User: The target is a bacterial acetyltransferase, and the binder is an antibody Fv with heavy and light variable domains.

Target sequence: MISYKLGLEYINWSELFNLYEKVGLLRRFIENREFDKIQSAFQKSCKVVTAWDGEKLVGSCRMLSDSICYGAVFNVGVLPEYQKKSVGKGMMNLLLKGEENITIHLTSTFGNEDFYKKLGFKKHKTAYSKYPFESKYVED

Starting design: VH: EVQLQQSGAELVRAGSSVKMSCKASGYTFIGYAMNWVKQRPGQGLEWIGYIVPSYGTTNYNEKFKGKTTLTVDKSSSTAYMQLRSLTSEDSAVYFCAREISTDNTFMLDYWGQGTTLTVSS VL: DIQMTQTTSSLSASLGDRVTISCRASQDISNYLNWYQQKPDGTVSLLIYYASKLHSGVPSRFSGSGSGTDYSLTISNLEQEDIATYFCQQNKNGVLTFGGGTKLEIK

Computed backbone of the complex, before any changes:
């Protein structure tokens, strides 16, 4: 049975970093052992949702928002052995609860577009991104 | 082991304010939204709103905006509801209830015992 | 807002009976429906969530069914402890509304 929780006060940070290492998100920070930066990014988020199988952290995601006009979702990760068991859906349901009146943006990794489409997200016709490095997610 | 212990019955004068409490134990208080529900005699249950303890954010039923203020004290694992400008229509039993999420829906899985409010004219 | 209607406000039945309590929504709620039990002492407990899923620790004689706008709670083999008022509740759009309740009494 999976439970979903809000906030950061009860999180074991080492467990959170291990989750993202296994998922393959935040790779540049993890490879450079910049764990304090990851922690700071989560602490600056307006909403964090985590998913738990008993006491085991199995998923995590976060939102940045001004709570007036716009929000952005980042770092939606579920442990590989828990994928396709609706854990991501459960996290996103709680993350998005109460945010019906703001515009929420995200970008998907390749192959995960349908997951967000089923949650009601639509492809943005004029989205632009600027990366501090070369990225396969943008075009010239 | 989850328990929500609400404060005792209140008898108050019309036009005044009241603040009631809901003390939580047996779970991670800050991780779950706390809802409040009103029940008048001879009427059903009416949702007031919720507060998210970790962020202090609230969502109110429009009928209760301006009437109700929800707050929390994280250190004592206690949620509070203040009602202002009381009238006889505010006489009711008020419940706090913990919200949990699933991959399908949200539900109120544990409820406090209720606080009876009587407003005298 | 989505209105929830329980047309039967009071229901009498005998021990061992099968009892069905109905709940109707003013529009499709896509199984976003929960059932709650309120004992005579005022204690409220969750019974059924997502129209048909049994909450942990609830006796299997309770079941939920329905879809769209029409939902039901069924109690098979009625027991003395089932004397209570039963409320349906929807949360399709994040604004919770409850039915008026059905009070169940033993003959």
């Amino acid at each position: 049975m999976i439970s979903y929780k809000l906030g950061l006060e009860y999180i074991n940070w080492s467990e959170l970093f291990n989750l993202y290492e296994k998922v393959g998100l935040l790779r540049r920070f993890i490879e450079n052992r910049e764990f304090d930066k990851i922690q700071s990014a989560f602490q600056k988020s307006c909403k964090v949702v985590t998913a738990w199988d008993g006491e085991k952290l199995v998923g995590s995601c976060r939102m940045l928002s001004d709570s007036i006009c716009y929000g952005a979702v980042f770092n939606v990760g579920v442990l590989p052995e828990y994928q396709k068991k609706s854990v991501g859906k459960g996290m996103m349901n709680l993350l998005l609860k109460g945010e019906e009146n703001i515009t929420i943006h995200l970008t998907s990794t390749f192959g995960n577009e349908d997951f967000y489409k089923k949650l009601g997200f639509k492809k943005h016709k004029t989205a632009y991104s600027k990366y501090p490095f070369e990225s396969k997610y943008v075009e010239d | 082991e989850v328990q929500l212990q609400q404060s005792g019955a209140e008898l108050v004068r019309a036009g005044s304010s009241v603040k009631m409490s809901c003390k939580a134990s047996g779970y991670t208080f800050i991780g779950y939204a706390m809802n409040w529900v009103k029940q008048r005699p001879g009427q059903g249950l009416e949702w007031i709103g919720y507060i998210v303890p970790s962020y202090g954010t609230t969502n109110y039923n429009e009928k209760f905006k301006g009437k109700t203020t929800l707050t929390v004290d994280k250190s004592s694992s206690t949620a509070y509801m203040q009602l202002r400008s009381l009238t006889s229509e505010d006489s009711a039993v008020y419940f706090c209830a913990r919200e949990i999420s699933t991959d399908n829906t949200f539900m109120l899985d544990y409820w406090g015992q209720g606080t009876t409010l009587t407003v005298s004219s | 807002d989505i209105q929830m209607t329980q047309t039967t406000s009071s229901l009498s039945a005998s021990l061992g009976d099968r009892v069905t309590i109905s709940c109707r929504a003013s529009q499709d709620i896509s199984n976003y429906l929960n059932w709650y039990q309120q004992k005579p002492d005022g204690t409220v407990s969750l019974l059924i969530y997502y129209a048909s899923k049994l909450h942990s620790g609830v006796p299997s004689r309770f079941s939920g069914s329905g879809s769209g706008t029409d939902y039901s709670l069924t109690i098979s083999n009625l027991e003395q402890e089932d004397i209570a008022t039963y409320f349906c509740q929807q949360n399709k759009n994040g604004v919770l509304t409850f039915g008026g309740g059905t009070k169940l009494e033993i003959k």

Where is the site?

Model: It spans the target's N-terminal stretch from Ser3 to Tyr10, the neighboring segment from Ser45 to Val48, and a helix with its flanking loops from Ser86 to Glu100. Numbering is sequential along each chain, not by an antibody scheme. Every structure here, and every verdict on binding, is computed rather than measured.

User: With lysine in place of heavy Ser54 and tyrosine in place of heavy Phe106, is the variant predicted to bind less well than the starting design?

Model: Yes, far less well, and it has no reliable modelled position. Ser54 only grazes target Leu6, Gly7 and Glu9, while Phe106 rests against Asn93, Leu94 and Lys97. A long lysine might not fit where serine does, but this pair cannot separate the changes. The start remains the working design.

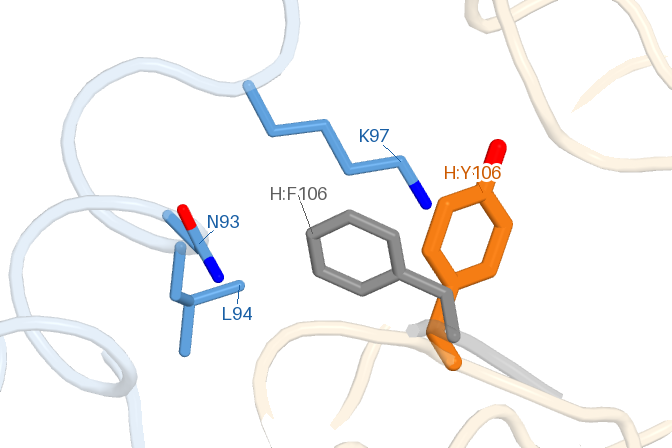
Tyrosine in place of heavy Phe106, overlaid on the earlier pose near target Asn93, Leu94 and Lys97, with the old side chain gray, the new one orange and target residues blue. In every panel, a dashed line is a polar contact in that particular model; the description keeps to bonds found in a majority of the models.

User: Do valine in place of heavy Ile30 and histidine in place of heavy Tyr32 sacrifice binding strength?

Model: Yes, predicted strength falls sharply, and the placement becomes uncertain. In the working design, Ile30 lies against target Glu9 and Tyr10, and Tyr32 against Lys5. Both replacements are smaller, and histidine may offer the lysine a poorer aromatic surface, though either change could be responsible.

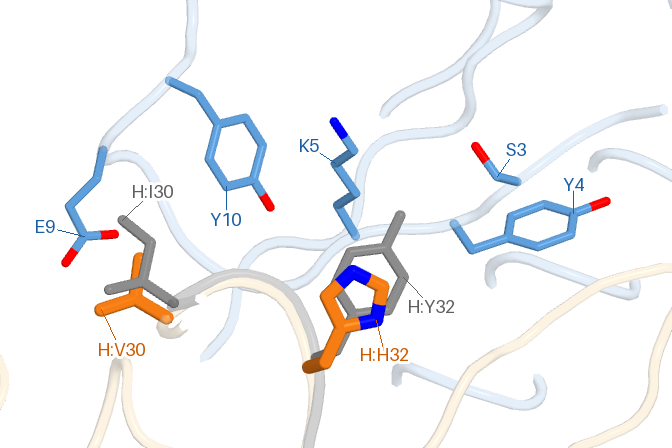
Valine in place of heavy Ile30 and histidine in place of heavy Tyr32, near target Lys5, Glu9 and Tyr10.

User: Does tyrosine in place of heavy Ser54 represent an improvement?

Model: No, a large predicted regression, with no dependable binding arrangement. This change stands alone, so the loss belongs to position 54. Serine's light contact with target Leu6, Gly7 and Glu9 apparently does not mean there is room for a ring.

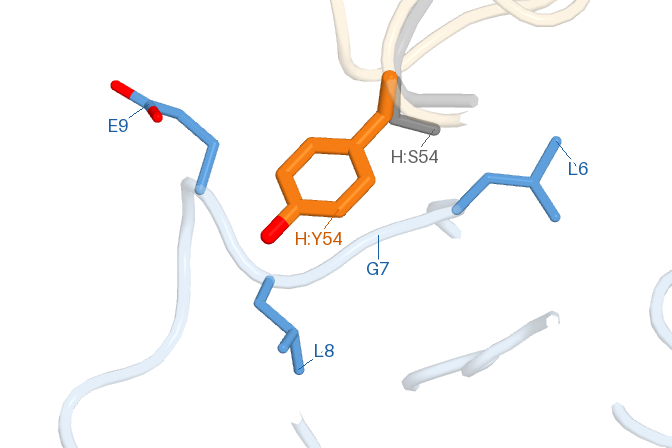
Tyrosine in place of heavy Ser54, beside target Leu6, Gly7 and Glu9.

User: With alanine in place of heavy Ile30 and tyrosine in place of heavy Phe106, does the variant bind less well?

Model: No, it is predicted to bind better, and it becomes the working design. Ala30 keeps the contact with target Glu9 but gives up Tyr10. Tyr106 still lies against Leu94 and Lys97, and its hydroxyl allows a hydrogen bond to the backbone of Asn93. Less bulk at 30 or the new bond could explain the gain. Since Tyr106 is tolerated here, Lys54 looks the likelier cause of the first variant's loss.

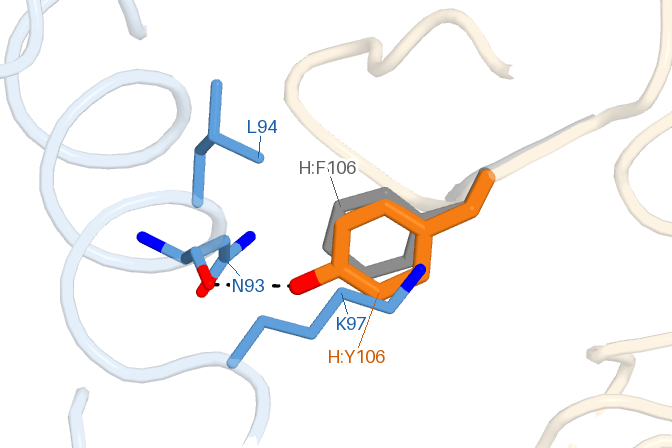
Tyrosine in place of heavy Phe106, with target Asn93, Leu94 and Lys97.

User: Do threonine in place of heavy Tyr55 and arginine in place of heavy Tyr106 sacrifice strength?

Model: Yes, a great deal in the prediction, which settles on no trustworthy pose. Tyr55 covers target Gly7, Cys46 and Lys47 and hydrogen bonds to the backbone of Val48, a reach that threonine lacks. Arg106 would bring positive charge close to target Lys97. Either could be costly, and neither is kept.

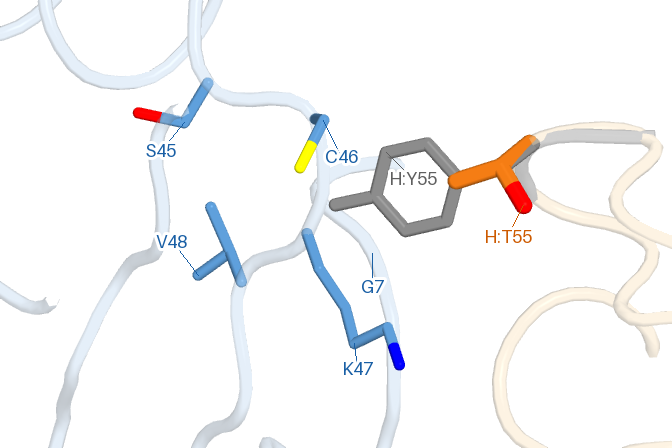
Threonine in place of heavy Tyr55, overlaid on the earlier pose near target Gly7, Cys46, Lys47 and Val48.

User: Is leucine in place of heavy Ser101 an improvement?

Model: No, predicted binding is far worse. Ser101 touches target Leu94, which might seem to invite a hydrophobic partner. Instead the antibody takes a different pose, with Leu101 against Glu21, outside the original site. The space beside Leu94 is probably too tight for leucine.

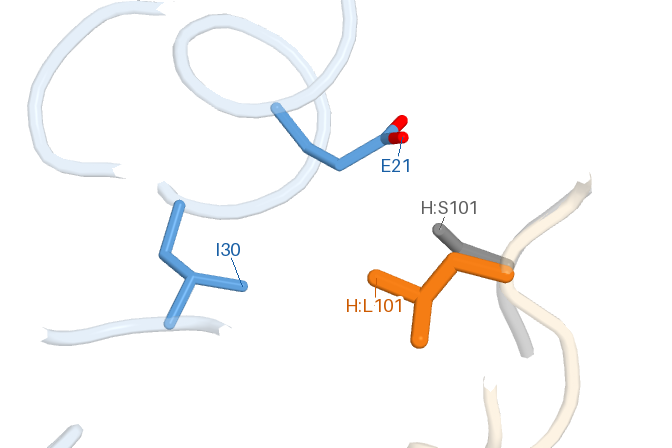
Leucine in place of heavy Ser101, with the old binder overlaid on the variant's pose near target Glu21 and Ile30.

User: Does the variant with isoleucine in place of heavy Thr28 bind less well?

Model: Yes, less well by the prediction. Both side chains lie against target Tyr10, so the contacts do not explain the loss. One possibility is that this spot prefers a polar group, which isoleucine lacks.

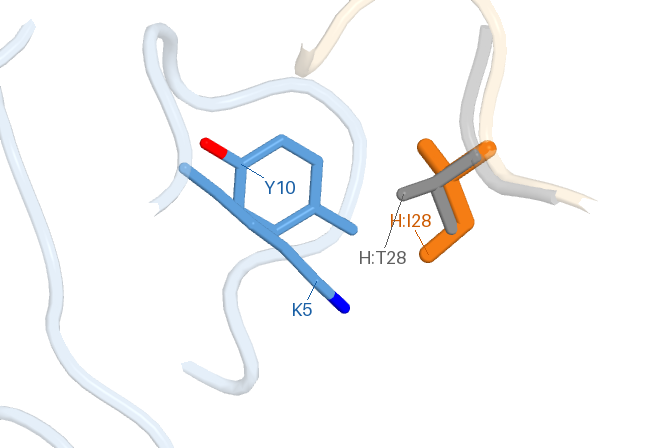
Isoleucine in place of heavy Thr28, near target Lys5 and Tyr10.

User: Do threonine in place of heavy Ala30 and phenylalanine in place of heavy Tyr106 sacrifice strength?

Model: No, predicted strength is about preserved, and the working design stays as it is. Thr30 meets target Glu9 as alanine does. Phe106 covers Asn93, Leu94 and Lys97 without the hydrogen bond, and heavy Ser101 loses touch with Leu94. The hydroxyl at 106 therefore seems dispensable. That hints that replacing Ile30 matters in the earlier gain, though no variant isolates it.

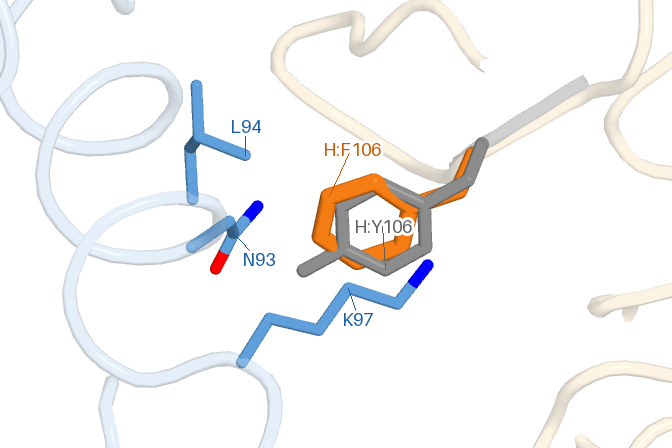
Phenylalanine in place of heavy Tyr106, with target Asn93, Leu94 and Lys97.

User: Does methionine in place of heavy Val52 improve binding?

Model: No, it is a large computed regression. Val52 sits against target Leu6, and methionine keeps that contact while also reaching Lys97. The added contact brings no benefit, perhaps because the longer, flexible chain crowds a space that compact valine already fills.

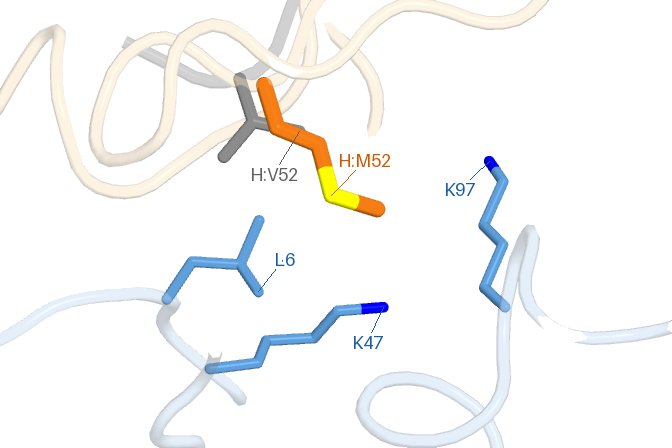
Methionine in place of heavy Val52, among target Leu6, Lys47 and Lys97.

User: With arginine in place of heavy Ser54 and glutamine in place of heavy Ser101, does the variant bind less well?

Model: Yes, it is predicted to bind far less well, and its position is unresolved. In the current working design, Ser54 hydrogen bonds to target Glu9 and the backbone of Leu6, while Ser101 touches Leu94. Arginine could in principle pair with Glu9, but both changes add bulk where a large side chain has already fared badly. Crowding at either is plausible.

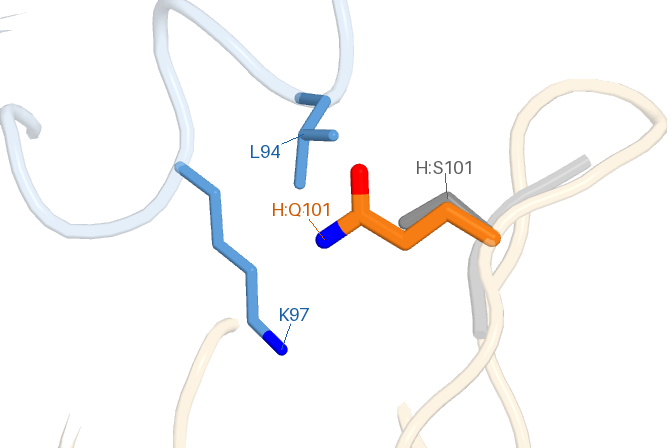
Glutamine in place of heavy Ser101, overlaid on the earlier pose near target Leu94 and Lys97.

User: Does glutamine in place of heavy Thr28 sacrifice strength?

Model: No, predicted strength improves, and Gln28 joins the working design. Threonine touches only target Tyr10. Glutamine keeps that contact, extends alongside Lys5 and hydrogen bonds to it. The backbones of heavy Phe29 and Ala30 also gain hydrogen bonds to Tyr10. A longer side chain with a polar tip seems to seat the whole CDR-H1 loop better.

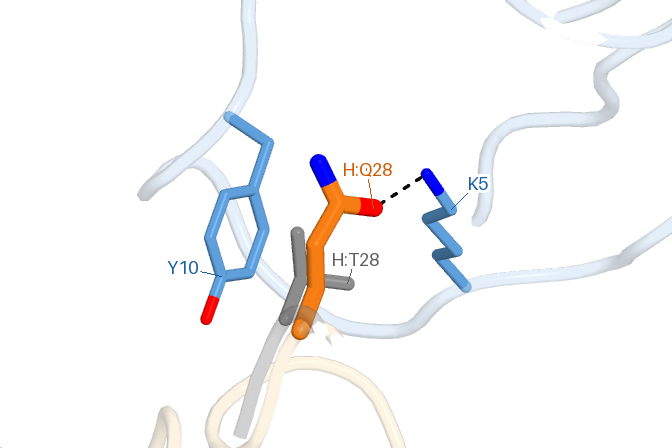
Glutamine in place of heavy Thr28, with target Lys5 and Tyr10.

User: Is leucine in place of heavy Phe29 an improvement?

Model: No, the prediction is far worse. Phe29 bonds to target Tyr10 through its backbone, yet Leu29 holds no lasting contact with the target. Heavy Gln28 lets go of Lys5, and Ala30 loses its backbone bond to Tyr10, although Gln28 picks one up. Phenylalanine here commonly anchors CDR-H1 in the antibody's core, so leucine probably alters the loop's shape.

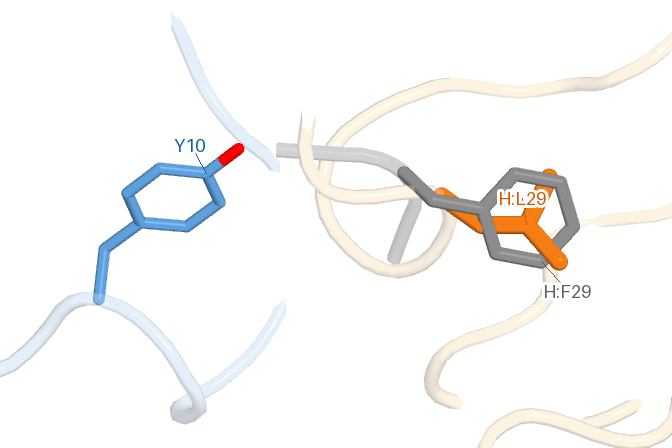
Leucine in place of heavy Phe29, near target Tyr10.

User: With threonine in place of heavy Tyr32 and lysine in place of light Gly94, does the variant bind less well?

Model: Yes, far less well as modelled, with no convincing placement. Threonine removes the ring that lies against target Lys5. Light Gly94 only brushes target Glu100, and although lysine could complement that charge, replacing glycine may strain the loop. The two effects cannot be told apart.

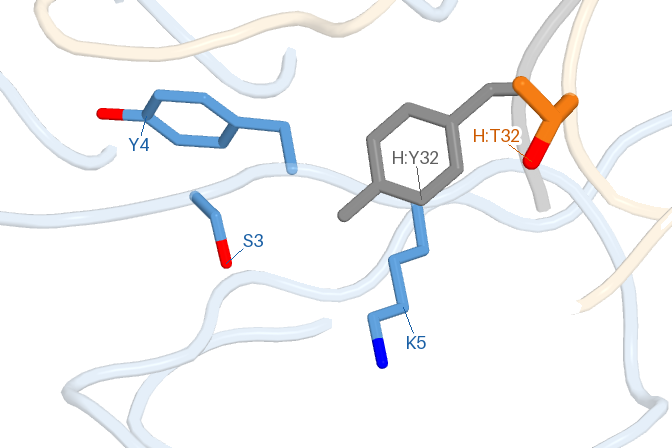
Threonine in place of heavy Tyr32, near target Ser3, Tyr4 and Lys5.

User: Do glutamate in place of heavy Tyr50 and threonine in place of heavy Ser101 sacrifice strength?

Model: No, computed strength is roughly preserved, though neither change is carried forward. Tyr50 rests against target Lys97, whereas Glu50 forms a salt bridge with it. Thr101 keeps the Leu94 contact, and the backbone of heavy Thr102 gains a hydrogen bond to Asn93. The new polar interactions may simply offset the lost ring, and threonine seems small enough for position 101.

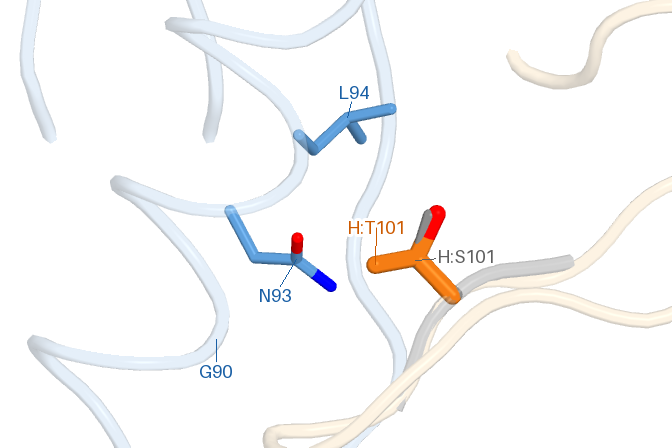
Threonine in place of heavy Ser101, beside target Gly90, Asn93 and Leu94.

User: Does methionine in place of heavy Gln28 represent an improvement?

Model: No, a predicted regression. Methionine still lies against target Lys5 and Tyr10, and its backbone hydrogen bonds to Tyr10, but glutamine's hydrogen bond to Lys5 is gone. With the isoleucine result, this suggests that polarity matters at 28 and reach alone is not enough.

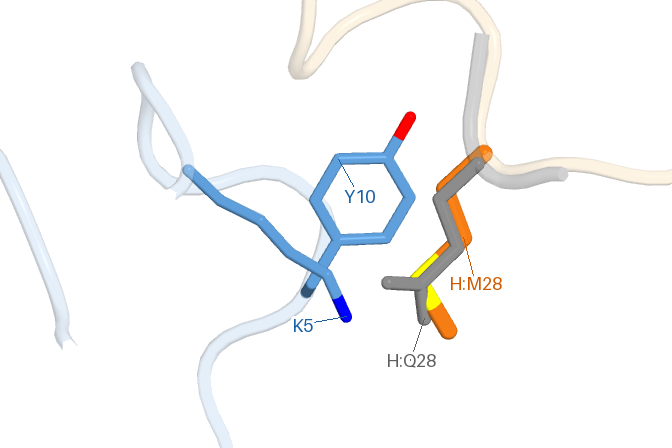
Methionine in place of heavy Gln28, with target Lys5 and Tyr10.

User: Does the variant with tyrosine in place of heavy Val52 bind less well?

Model: Yes, the prediction is much poorer and yields no credible pose. Valine's contact with target Leu6 appears to be a close fit, since both larger replacements, methionine and tyrosine, fare badly.

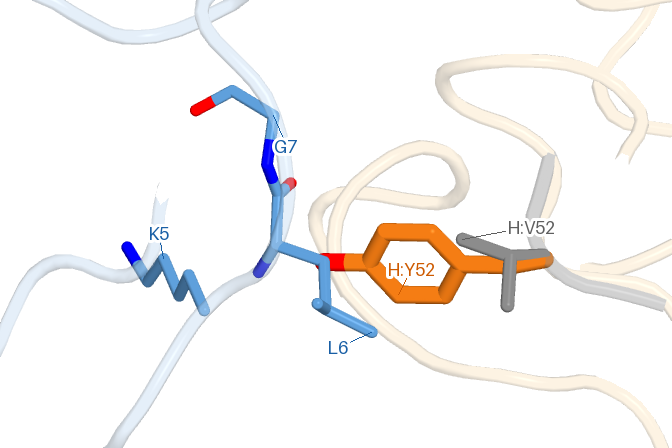
Tyrosine in place of heavy Val52, overlaid on the earlier pose near target Lys5, Leu6 and Gly7.

User: Does arginine in place of heavy Tyr32 sacrifice strength?

Model: Yes, the predicted loss is large. Tyr32 lies against target Lys5, but the variant adopts another pose, in which Arg32 has no stable partner on the target. Repulsion from Lys5 may contribute. The histidine and threonine variants also fare badly, which points to a need for the tyrosine ring, although each carries a second change.

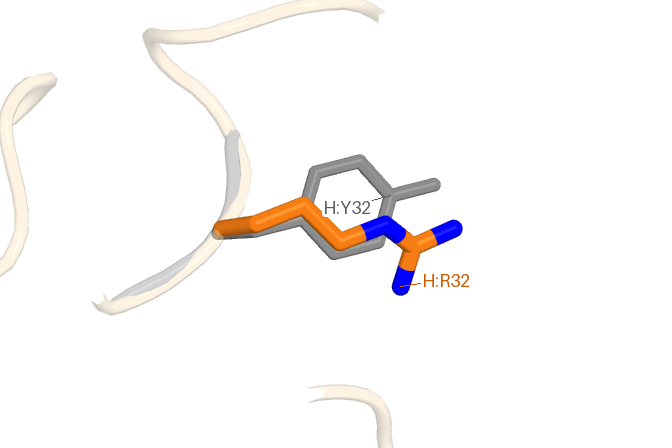
Arginine in place of heavy Tyr32, with the old binder overlaid on the variant's pose and no target residue near enough to draw.

User: Which design comes out best overall?

Model: The one with glutamine in place of heavy Thr28, alanine in place of heavy Ile30 and tyrosine in place of heavy Phe106. It is predicted to bind far better than the start, and its interface is modelled with confidence.

Final design: VH: EVQLQQSGAELVRAGSSVKMSCKASGYQFAGYAMNWVKQRPGQGLEWIGYIVPSYGTTNYNEKFKGKTTLTVDKSSSTAYMQLRSLTSEDSAVYFCAREISTDNTYMLDYWGQGTTLTVSS VL: DIQMTQTTSSLSASLGDRVTISCRASQDISNYLNWYQQKPDGTVSLLIYYASKLHSGVPSRFSGSGSGTDYSLTISNLEQEDIATYFCQQNKNGVLTFGGGTKLEIK

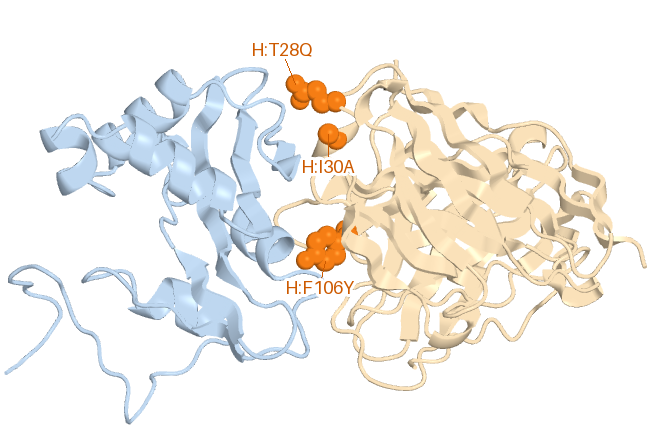
The whole final complex, with the target pale blue, the binder pale orange and the side chains that differ from the start as orange spheres.

User: What does this target want from a binder?

Model: The predictions favor an interface carried by the heavy chain. Along the target's N-terminal stretch, they favor a long polar side chain at heavy 28, with glutamine bonding to Lys5, and a small one at 30. Phe29 seems to support the loop, Tyr32 lies against Lys5, and the Gly31 backbone pairs with Leu6. Compact Val52 and Ser54 fit beside Leu6 and Glu9, while Tyr55 reaches the segment from Cys46 to Val48.

On the helix side, they favor tyrosine or phenylalanine at heavy 106, serine or threonine at 101, and tyrosine or glutamate at 50 facing Lys97, although the alternatives appear only in paired changes. Heavy Glu99 and Lys74 form salt bridges with target Lys97 and Glu9 respectively, and heavy Asp103 bonds to Ser86 and Asn93, but none of these is varied.

The predictions argue against bulk at heavy 52, 54 and 101, hydrophobic replacements at 28, and giving up the rings at 29 and 32. Less certainly, they also disfavor shrinking Tyr55 or placing positive charge next to the target's lysines.